The surface this nanobody covers on FliS, a flagellar protein from Desulfofervidus auxilii, is mostly helical, with a stretch of loop near the end of the chain. It mixes greasy side chains with polar and positively charged ones.

The target sequence: MLKVYRNVQIETADRLQIVILLYEGAIEFIKKAQDCIKNKDIPAKNLYVSKAQDIILTLNDTLNMKAGGEIAQNLRRLYLFMNRYLLECSFQNNEKKLERLIKMLKRLKEAWVAIRKPKLSPSA

The starting nanobody: EVQLVESGGGLVQTGDSLRLSCAASGSILFPLAMAWFRQAPGKQRELVARVFINGTRNYADFAKVRFTISRDTAKQTVYLQMSSLRPEDTAVYYCAVITVDEDYWGQGTQVTVSS

Backbone model:
């Protein structure tokens, strides 16, 4: 499945939708890892952390480093940081620190959503 | 370390134009957008416009026709060109840098539109 996505030439708004769905998946797996830490289910925590890492690696692999310039380079650095941070939090079994990662992913997802739908949400 | 300085506010008359500027200094890690917000007395702070690092622009409905946001990426500066100003545009206008982690805010610049 992931190899099929990497080989698909997506040049439309559908590419942004796939990215948004990947963010949603990563967030969901990290939340499940948080619950596993709270329940002391370390094998399940490791599984969900691994699934979240696979998604972040997929996001990194979809970057167009040749055409994307400084924005792509910044996103690559951010994704590498997120993977390192996720591993650190997992090693420490620190579900509270995982909340920072969830916040970062949500904020980044919202930026992608806003780019695809330029009309702003109703008043705060 | 990070500082945002707004300028260009003031007292103007209905129908006038005004250009706000905001310069960011310091190292900002993983920026997503620069934005203008406003807050009138007794009201909630509201988004006016934002420009993402890829150049995409979002506007509040009240700003779509009359306001234009632009960015000078080399200087880390964002501008808000306001045209056909009305008394309801009277507010403190705040510059913001939106990042993946936290937002940075300026102290605000007053815009007052007299009838």

All structures and outcomes here come from computation, and none has been measured in the lab. Residues are numbered sequentially along each chain, without an antibody numbering scheme. Each design is compared with the baseline, the best design so far. At first that is the starting nanobody, which the model cannot place on FliS with confidence.

Problem: What does Asn54Asp do in the binder's CDR2 loop?

Solution: It is predicted to bind far better, and it becomes the baseline. The nanobody now has a well-defined position, with Asp54 against the target's Ile115. Aspartate keeps asparagine's shape and adds a negative charge, which may suit this positively charged region. No salt bridge to Asp54 appears, though, so the contacts don't explain the size of the gain.

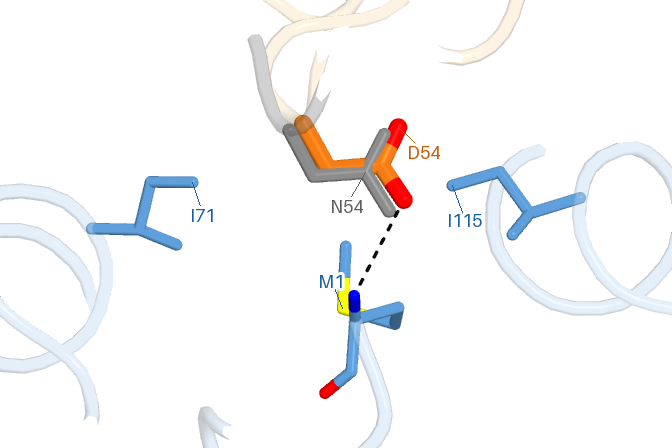
Asn54Asp beside the target's Met1, Ile71 and Ile115, with the old side chain gray, the new one orange and target residues blue. Dashes in these pictures mark polar contacts in a single prediction; the description keeps to bonds found in a majority of the models.

Problem: How does Asp54Gly fare at the same position?

Solution: The modelled interaction gets much weaker. Glycine has no side chain to lay against the target's Ile115, and the binder's placement becomes uncertain again. Losing the charge and loosening the loop could both contribute. Asp54 stays.

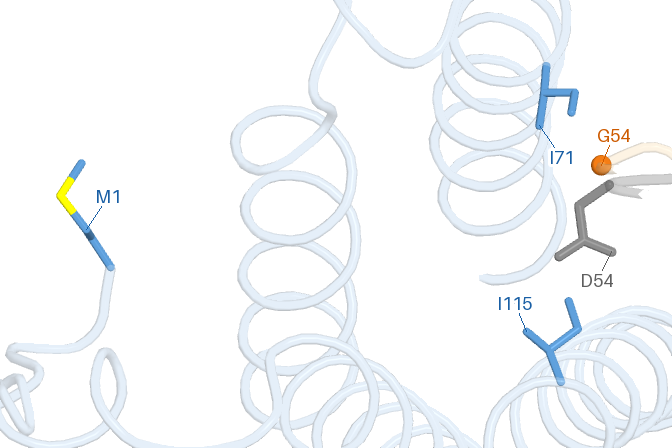
Asp54Gly with the target's Met1, Ile71 and Ile115.

Problem: What happens with Val100Leu, in the binder's CDR3?

Solution: This design comes out far behind in the prediction. The baseline's Val100 nestles against the target's Met104 and Leu108 while its backbone hydrogen bonds to Arg107. With leucine, no reliable arrangement emerges. Both residues are hydrophobic, so shape is the likely issue: valine is compact and branches next to the backbone, whereas leucine reaches farther.

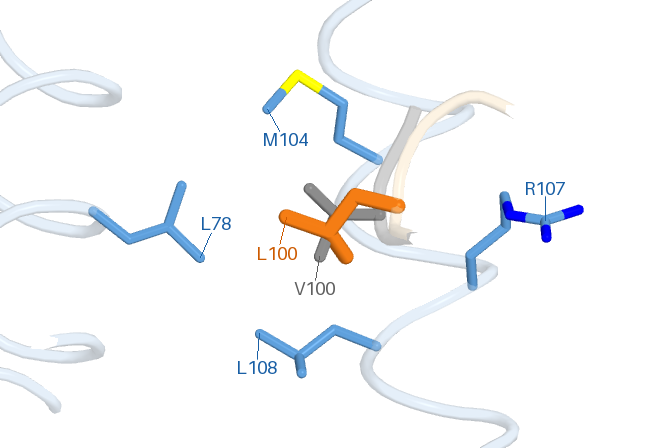
Val100Leu among the target's Leu78, Met104, Arg107 and Leu108.

Problem: Does Ile53Leu, in CDR2, make a difference?

Solution: It is predicted to be harmless, but no real help. Leucine meets the target's Ile71 just as isoleucine does, and elsewhere the binder's Phe30 picks up a contact with the target's Leu108. These equally sized side chains seem interchangeable here, and the baseline keeps Ile53.

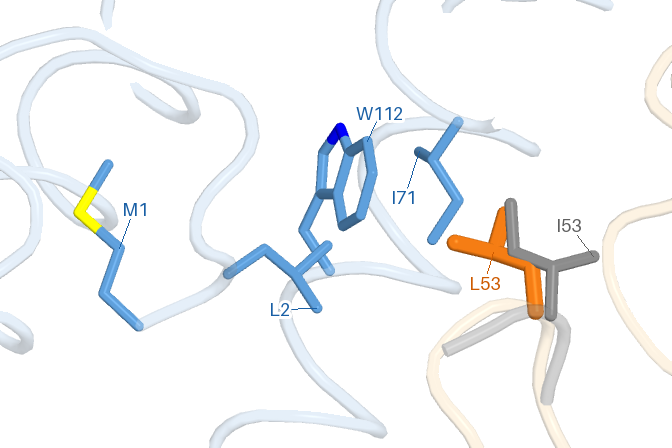
Ile53Leu near the target's Met1, Leu2, Ile71 and Trp112.

Problem: What is the effect of Leu32Lys in CDR1?

Solution: The change is predicted to be very harmful. Leu32 rests against the target's Arg107 and Ala111, and with lysine the model loses confidence in where the binder sits. Lysine probably brings an unwelcome positive charge close to the arginine while giving up a well-fitting hydrophobic group. Leucine remains.

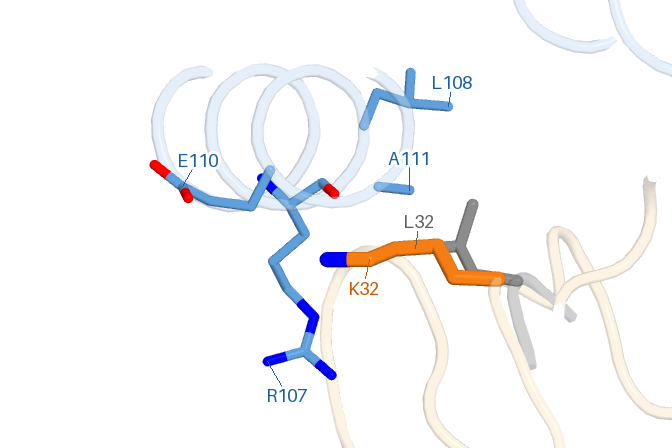
Leu32Lys, laid onto the earlier design's pose, with the target's Arg107, Leu108, Glu110 and Ala111.

Problem: And Tyr59Leu, at the far end of CDR2?

Solution: Predicted binding is about the same. The tyrosine only grazes the target's Leu120, and leucine makes no lasting contact with FliS. There seems to be little to lose at this edge of the interface, and the baseline is unchanged.

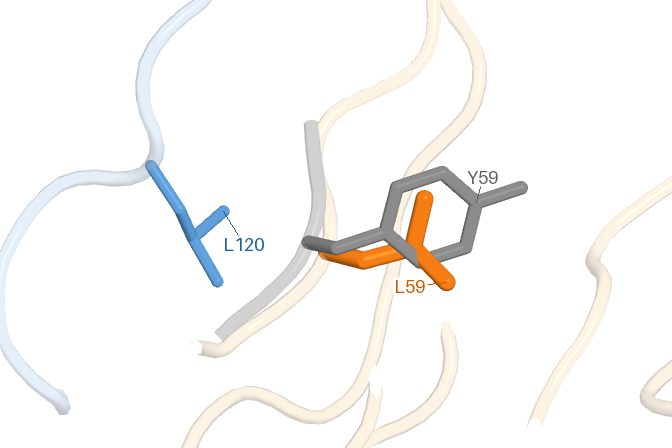
Tyr59Leu and the target's Leu120.

Problem: Where does Phe30Thr, in CDR1, leave the design?

Solution: It is predicted to bind far worse. The baseline's Phe30 lies across the target's Asn74, Leu75 and Leu78, and the threonine version has no dependable placement. A small, partly polar side chain presumably cannot cover those leucines the way a broad, nonpolar ring does.

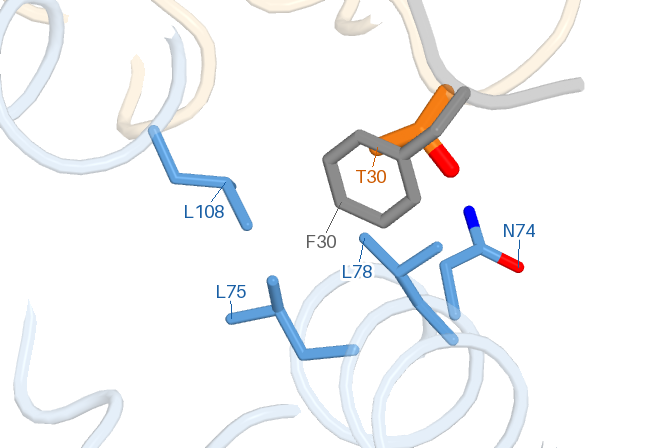
Phe30Thr facing the target's Asn74, Leu75, Leu78 and Leu108.

Problem: What about Phe30Arg?

Solution: Here too the modelled interaction gets much weaker. The ring's contacts with the target's Asn74, Leu75 and Leu78 give way to an uncertain complex. Arginine has plenty of length, but it is flexible and charged, which is probably a poor match for a mostly greasy patch. Phe30 is retained.

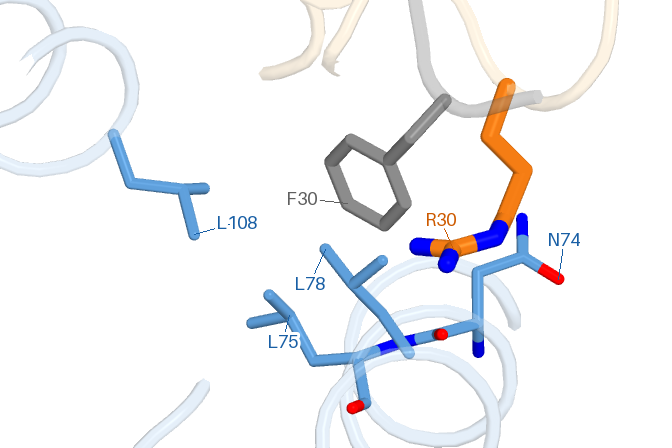
Phe30Arg, laid onto the earlier design's pose, with the target's Asn74, Leu75, Leu78 and Leu108.

Problem: How do the paired changes Leu29Phe/Ile98Phe, in CDR1 and CDR3, turn out?

Solution: The pair comes out ahead in the prediction, and both join the baseline. Leu29 only brushes the target's Arg100 and Met104, whereas Phe29 settles against Met104. Position 98 makes glancing contact with the target's Arg107 both before and after. Elsewhere, the binder's Leu32 reaches Leu108, and its Glu102 gains a backbone hydrogen bond to Arg107. Aromatic rings often pair well with methionine, but neither change is tested alone, so neither can take the credit.

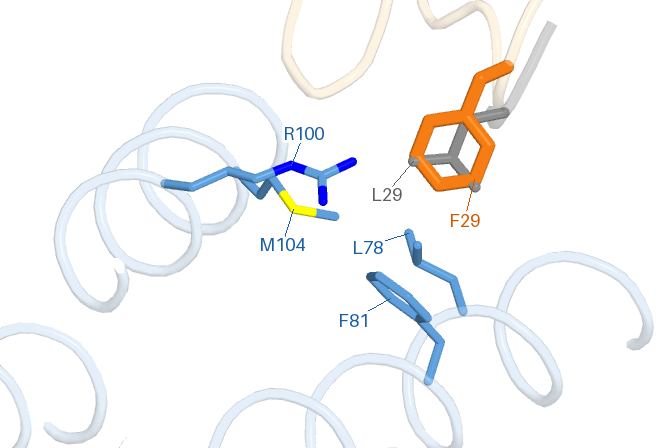
Leu29Phe with the target's Leu78, Phe81, Arg100 and Met104.

Problem: What comes of Phe30Val/Val100Phe, which swaps residues between CDR1 and CDR3?

Solution: The swap is predicted to be very harmful, and it is dropped. In the baseline, Phe30 covers the target's Asn74, Leu75 and Leu78, while Val100 engages Met104, Leu108 and Arg107. After the swap, the model finds no convincing fit. Valine may be too small for one site and phenylalanine too large for the other, though the effects cannot be separated.

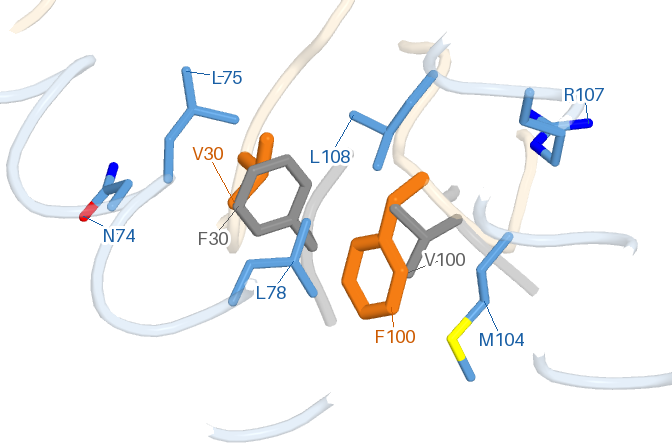
Phe30Val/Val100Phe with the target's Asn74, Leu75, Leu78, Met104, Arg107 and Leu108.

Problem: How does Ile53Leu/Val100Gly compare with the baseline?

Solution: It falls far behind in the prediction. Ile53 only skims the target's Ile71 in this baseline, while Val100 has its close contacts with Met104 and Leu108 and its backbone bond to Arg107. The new design cannot be placed confidently. Since Ile53Leu alone was tolerated earlier, glycine is the likelier cause: it removes the hydrophobic side chain and may slacken the loop.

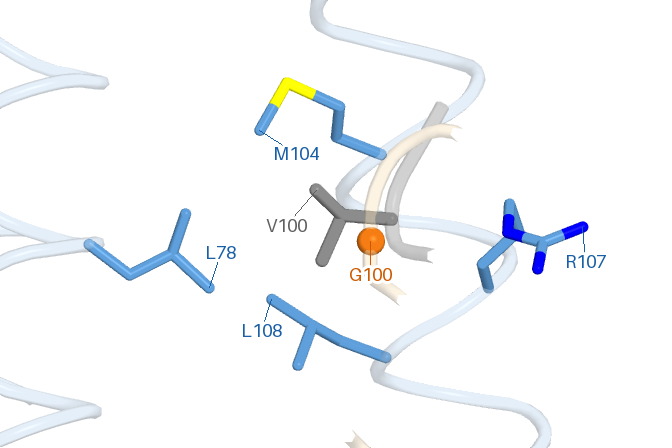
Val100Gly among the target's Leu78, Met104, Arg107 and Leu108.

Problem: What does Asp54Asn, a return to the starting residue, do now?

Solution: It is predicted to bind worse, so Asp54 stays. This time the binder keeps a defined position, perhaps steadied by the changes adopted since, and asparagine touches the target's Ile115 just as aspartate does. The contacts offer no explanation. A benefit from negative charge would fit the results for both asparagine and glycine.

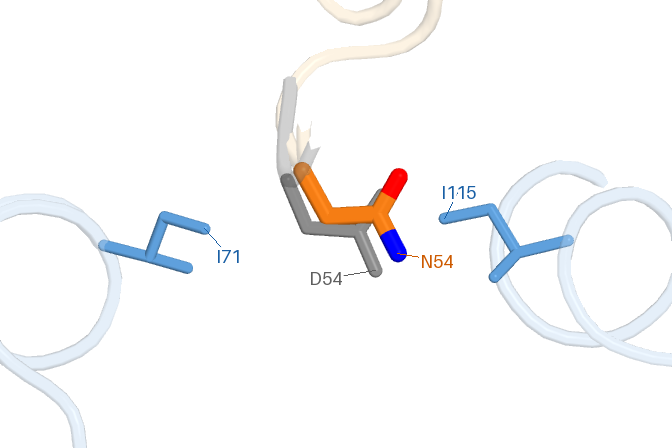
Asp54Asn beside the target's Ile71 and Ile115.

Problem: Does Glu102Gly, in CDR3, alter the picture?

Solution: The modelled interaction holds about steady. The hydrogen bond to the target's Arg107 comes from the binder's backbone, so glycine can still make it, although the binder's Leu32 loses touch with Leu108. The glutamate side chain appears to add little, but with nothing gained, it remains in the baseline.

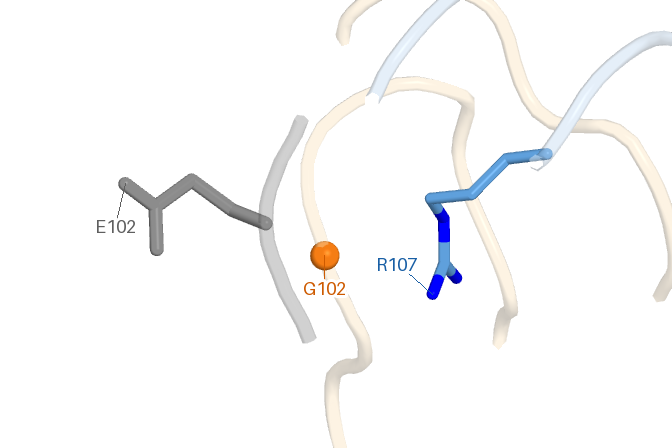
Glu102Gly and the target's Arg107.

Problem: What happens next door, with Asp101Glu?

Solution: The modelled interaction gets stronger, and Glu101 enters the baseline. Aspartate forms a salt bridge with the target's Arg100 and a backbone hydrogen bond to Lys103. Glutamate preserves both and also lies against Arg100 and Met104. Its extra methylene group probably supplies the reach for this added contact without sacrificing the charge pairing.

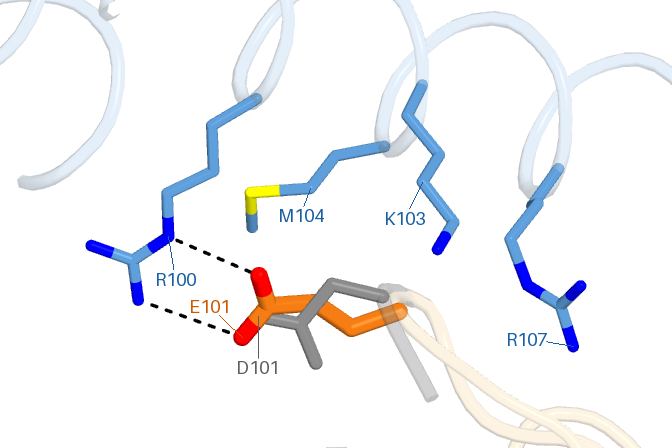
Asp101Glu with the target's Arg100, Lys103, Met104 and Arg107.

Problem: How does the binder respond to Phe30Tyr?

Solution: This design is predicted to bind far worse. Tyrosine still contacts the target's Asn74, Leu75 and Leu78, and even adds a hydrogen bond to the backbone of Leu75, but the binder shifts on the target. Making room for the hydroxyl may disturb the fit elsewhere. A new hydrogen bond need not be a net gain, and Phe30 stays.

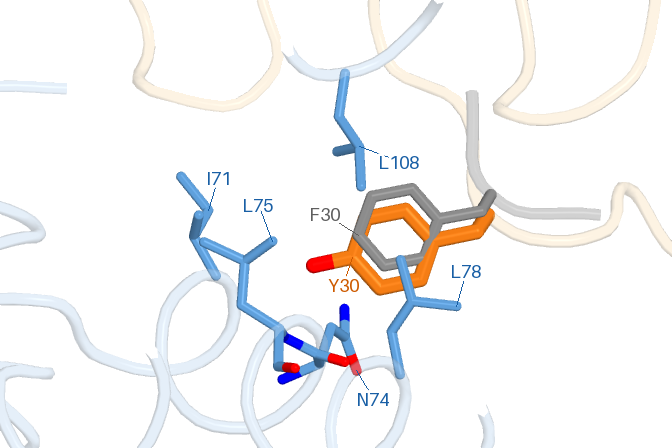
Phe30Tyr with the target's Ile71, Asn74, Leu75, Leu78 and Leu108.

Problem: What does Ile53Phe do in CDR2?

Solution: It is predicted to be helpful, and it is carried forward. Isoleucine reaches only the target's Ile71, while phenylalanine also meets Leu108, Trp112 and Ile115. The binder's Val100 gives up its own contact with Leu108. The larger ring seems to fill hydrophobic space that isoleucine and leucine both leave open.

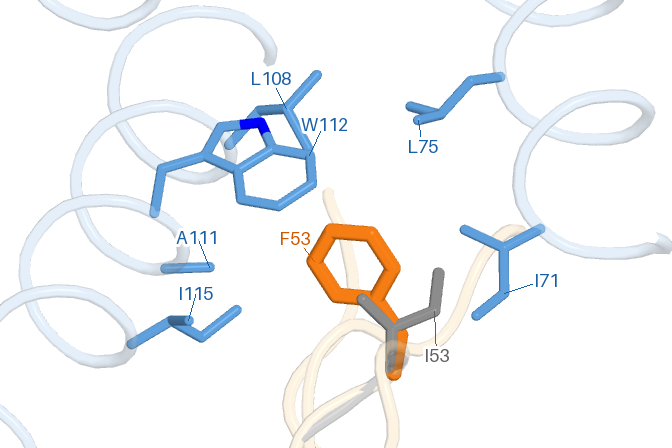
Ile53Phe among the target's Ile71, Leu75, Leu108, Ala111, Trp112 and Ile115.

That design is the best overall. It carries Leu29Phe/Ile53Phe/Asn54Asp/Ile98Phe/Asp101Glu, has a confidently modelled interface, and is predicted to bind far better than the starting nanobody.

The final sequence: EVQLVESGGGLVQTGDSLRLSCAASGSIFFPLAMAWFRQAPGKQRELVARVFFDGTRNYADFAKVRFTISRDTAKQTVYLQMSSLRPEDTAVYYCAVFTVEEDYWGQGTQVTVSS

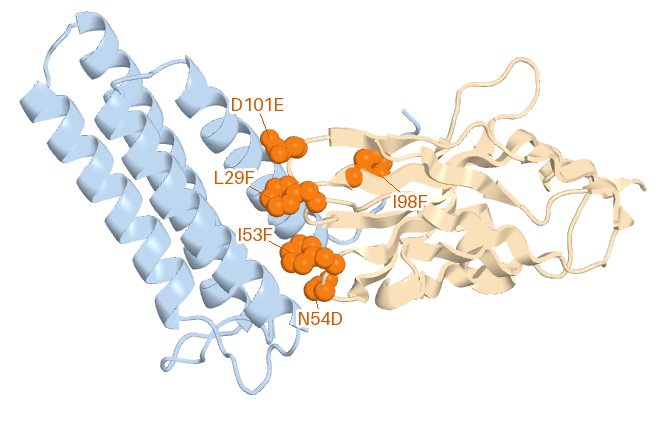
The whole final complex, with the target pale blue, the binder pale orange and side chains that differ from the start as orange spheres.

So what does FliS want from a binder? The predictions favor closely fitted hydrophobic side chains on its helices. That means phenylalanine at binder position 30 for the target's Leu75 and Leu78, and another at 53 for Ile71, Leu108, Trp112 and Ile115. They favor leucine at 32, beside the target's Arg107 and Ala111, and compact valine at 100, against Met104. Phenylalanines at binder positions 29 and 98 are supported only as a pair.

Around that core, the predictions favor negative charge: aspartate at binder position 54, and glutamate at 101 to pair with the target's Arg100. The target's Arg107 is held by hydrogen bonds from the CDR3 backbone and a salt bridge from the binder's Asp103. The binder's Leu47, Phe52, Thr56 and Asn58 extend the interface from the target's Ala114 to Leu120, though they and Asp103 are never varied. The side chains at binder positions 59 and 102 look more forgiving.

The changes to avoid, according to the predictions, are a smaller, charged or hydroxyl-bearing residue at binder position 30, lysine at 32, loss of the acid at 54, and leucine at 100. Phenylalanine and glycine at 100 also look risky, though each appears only alongside another change.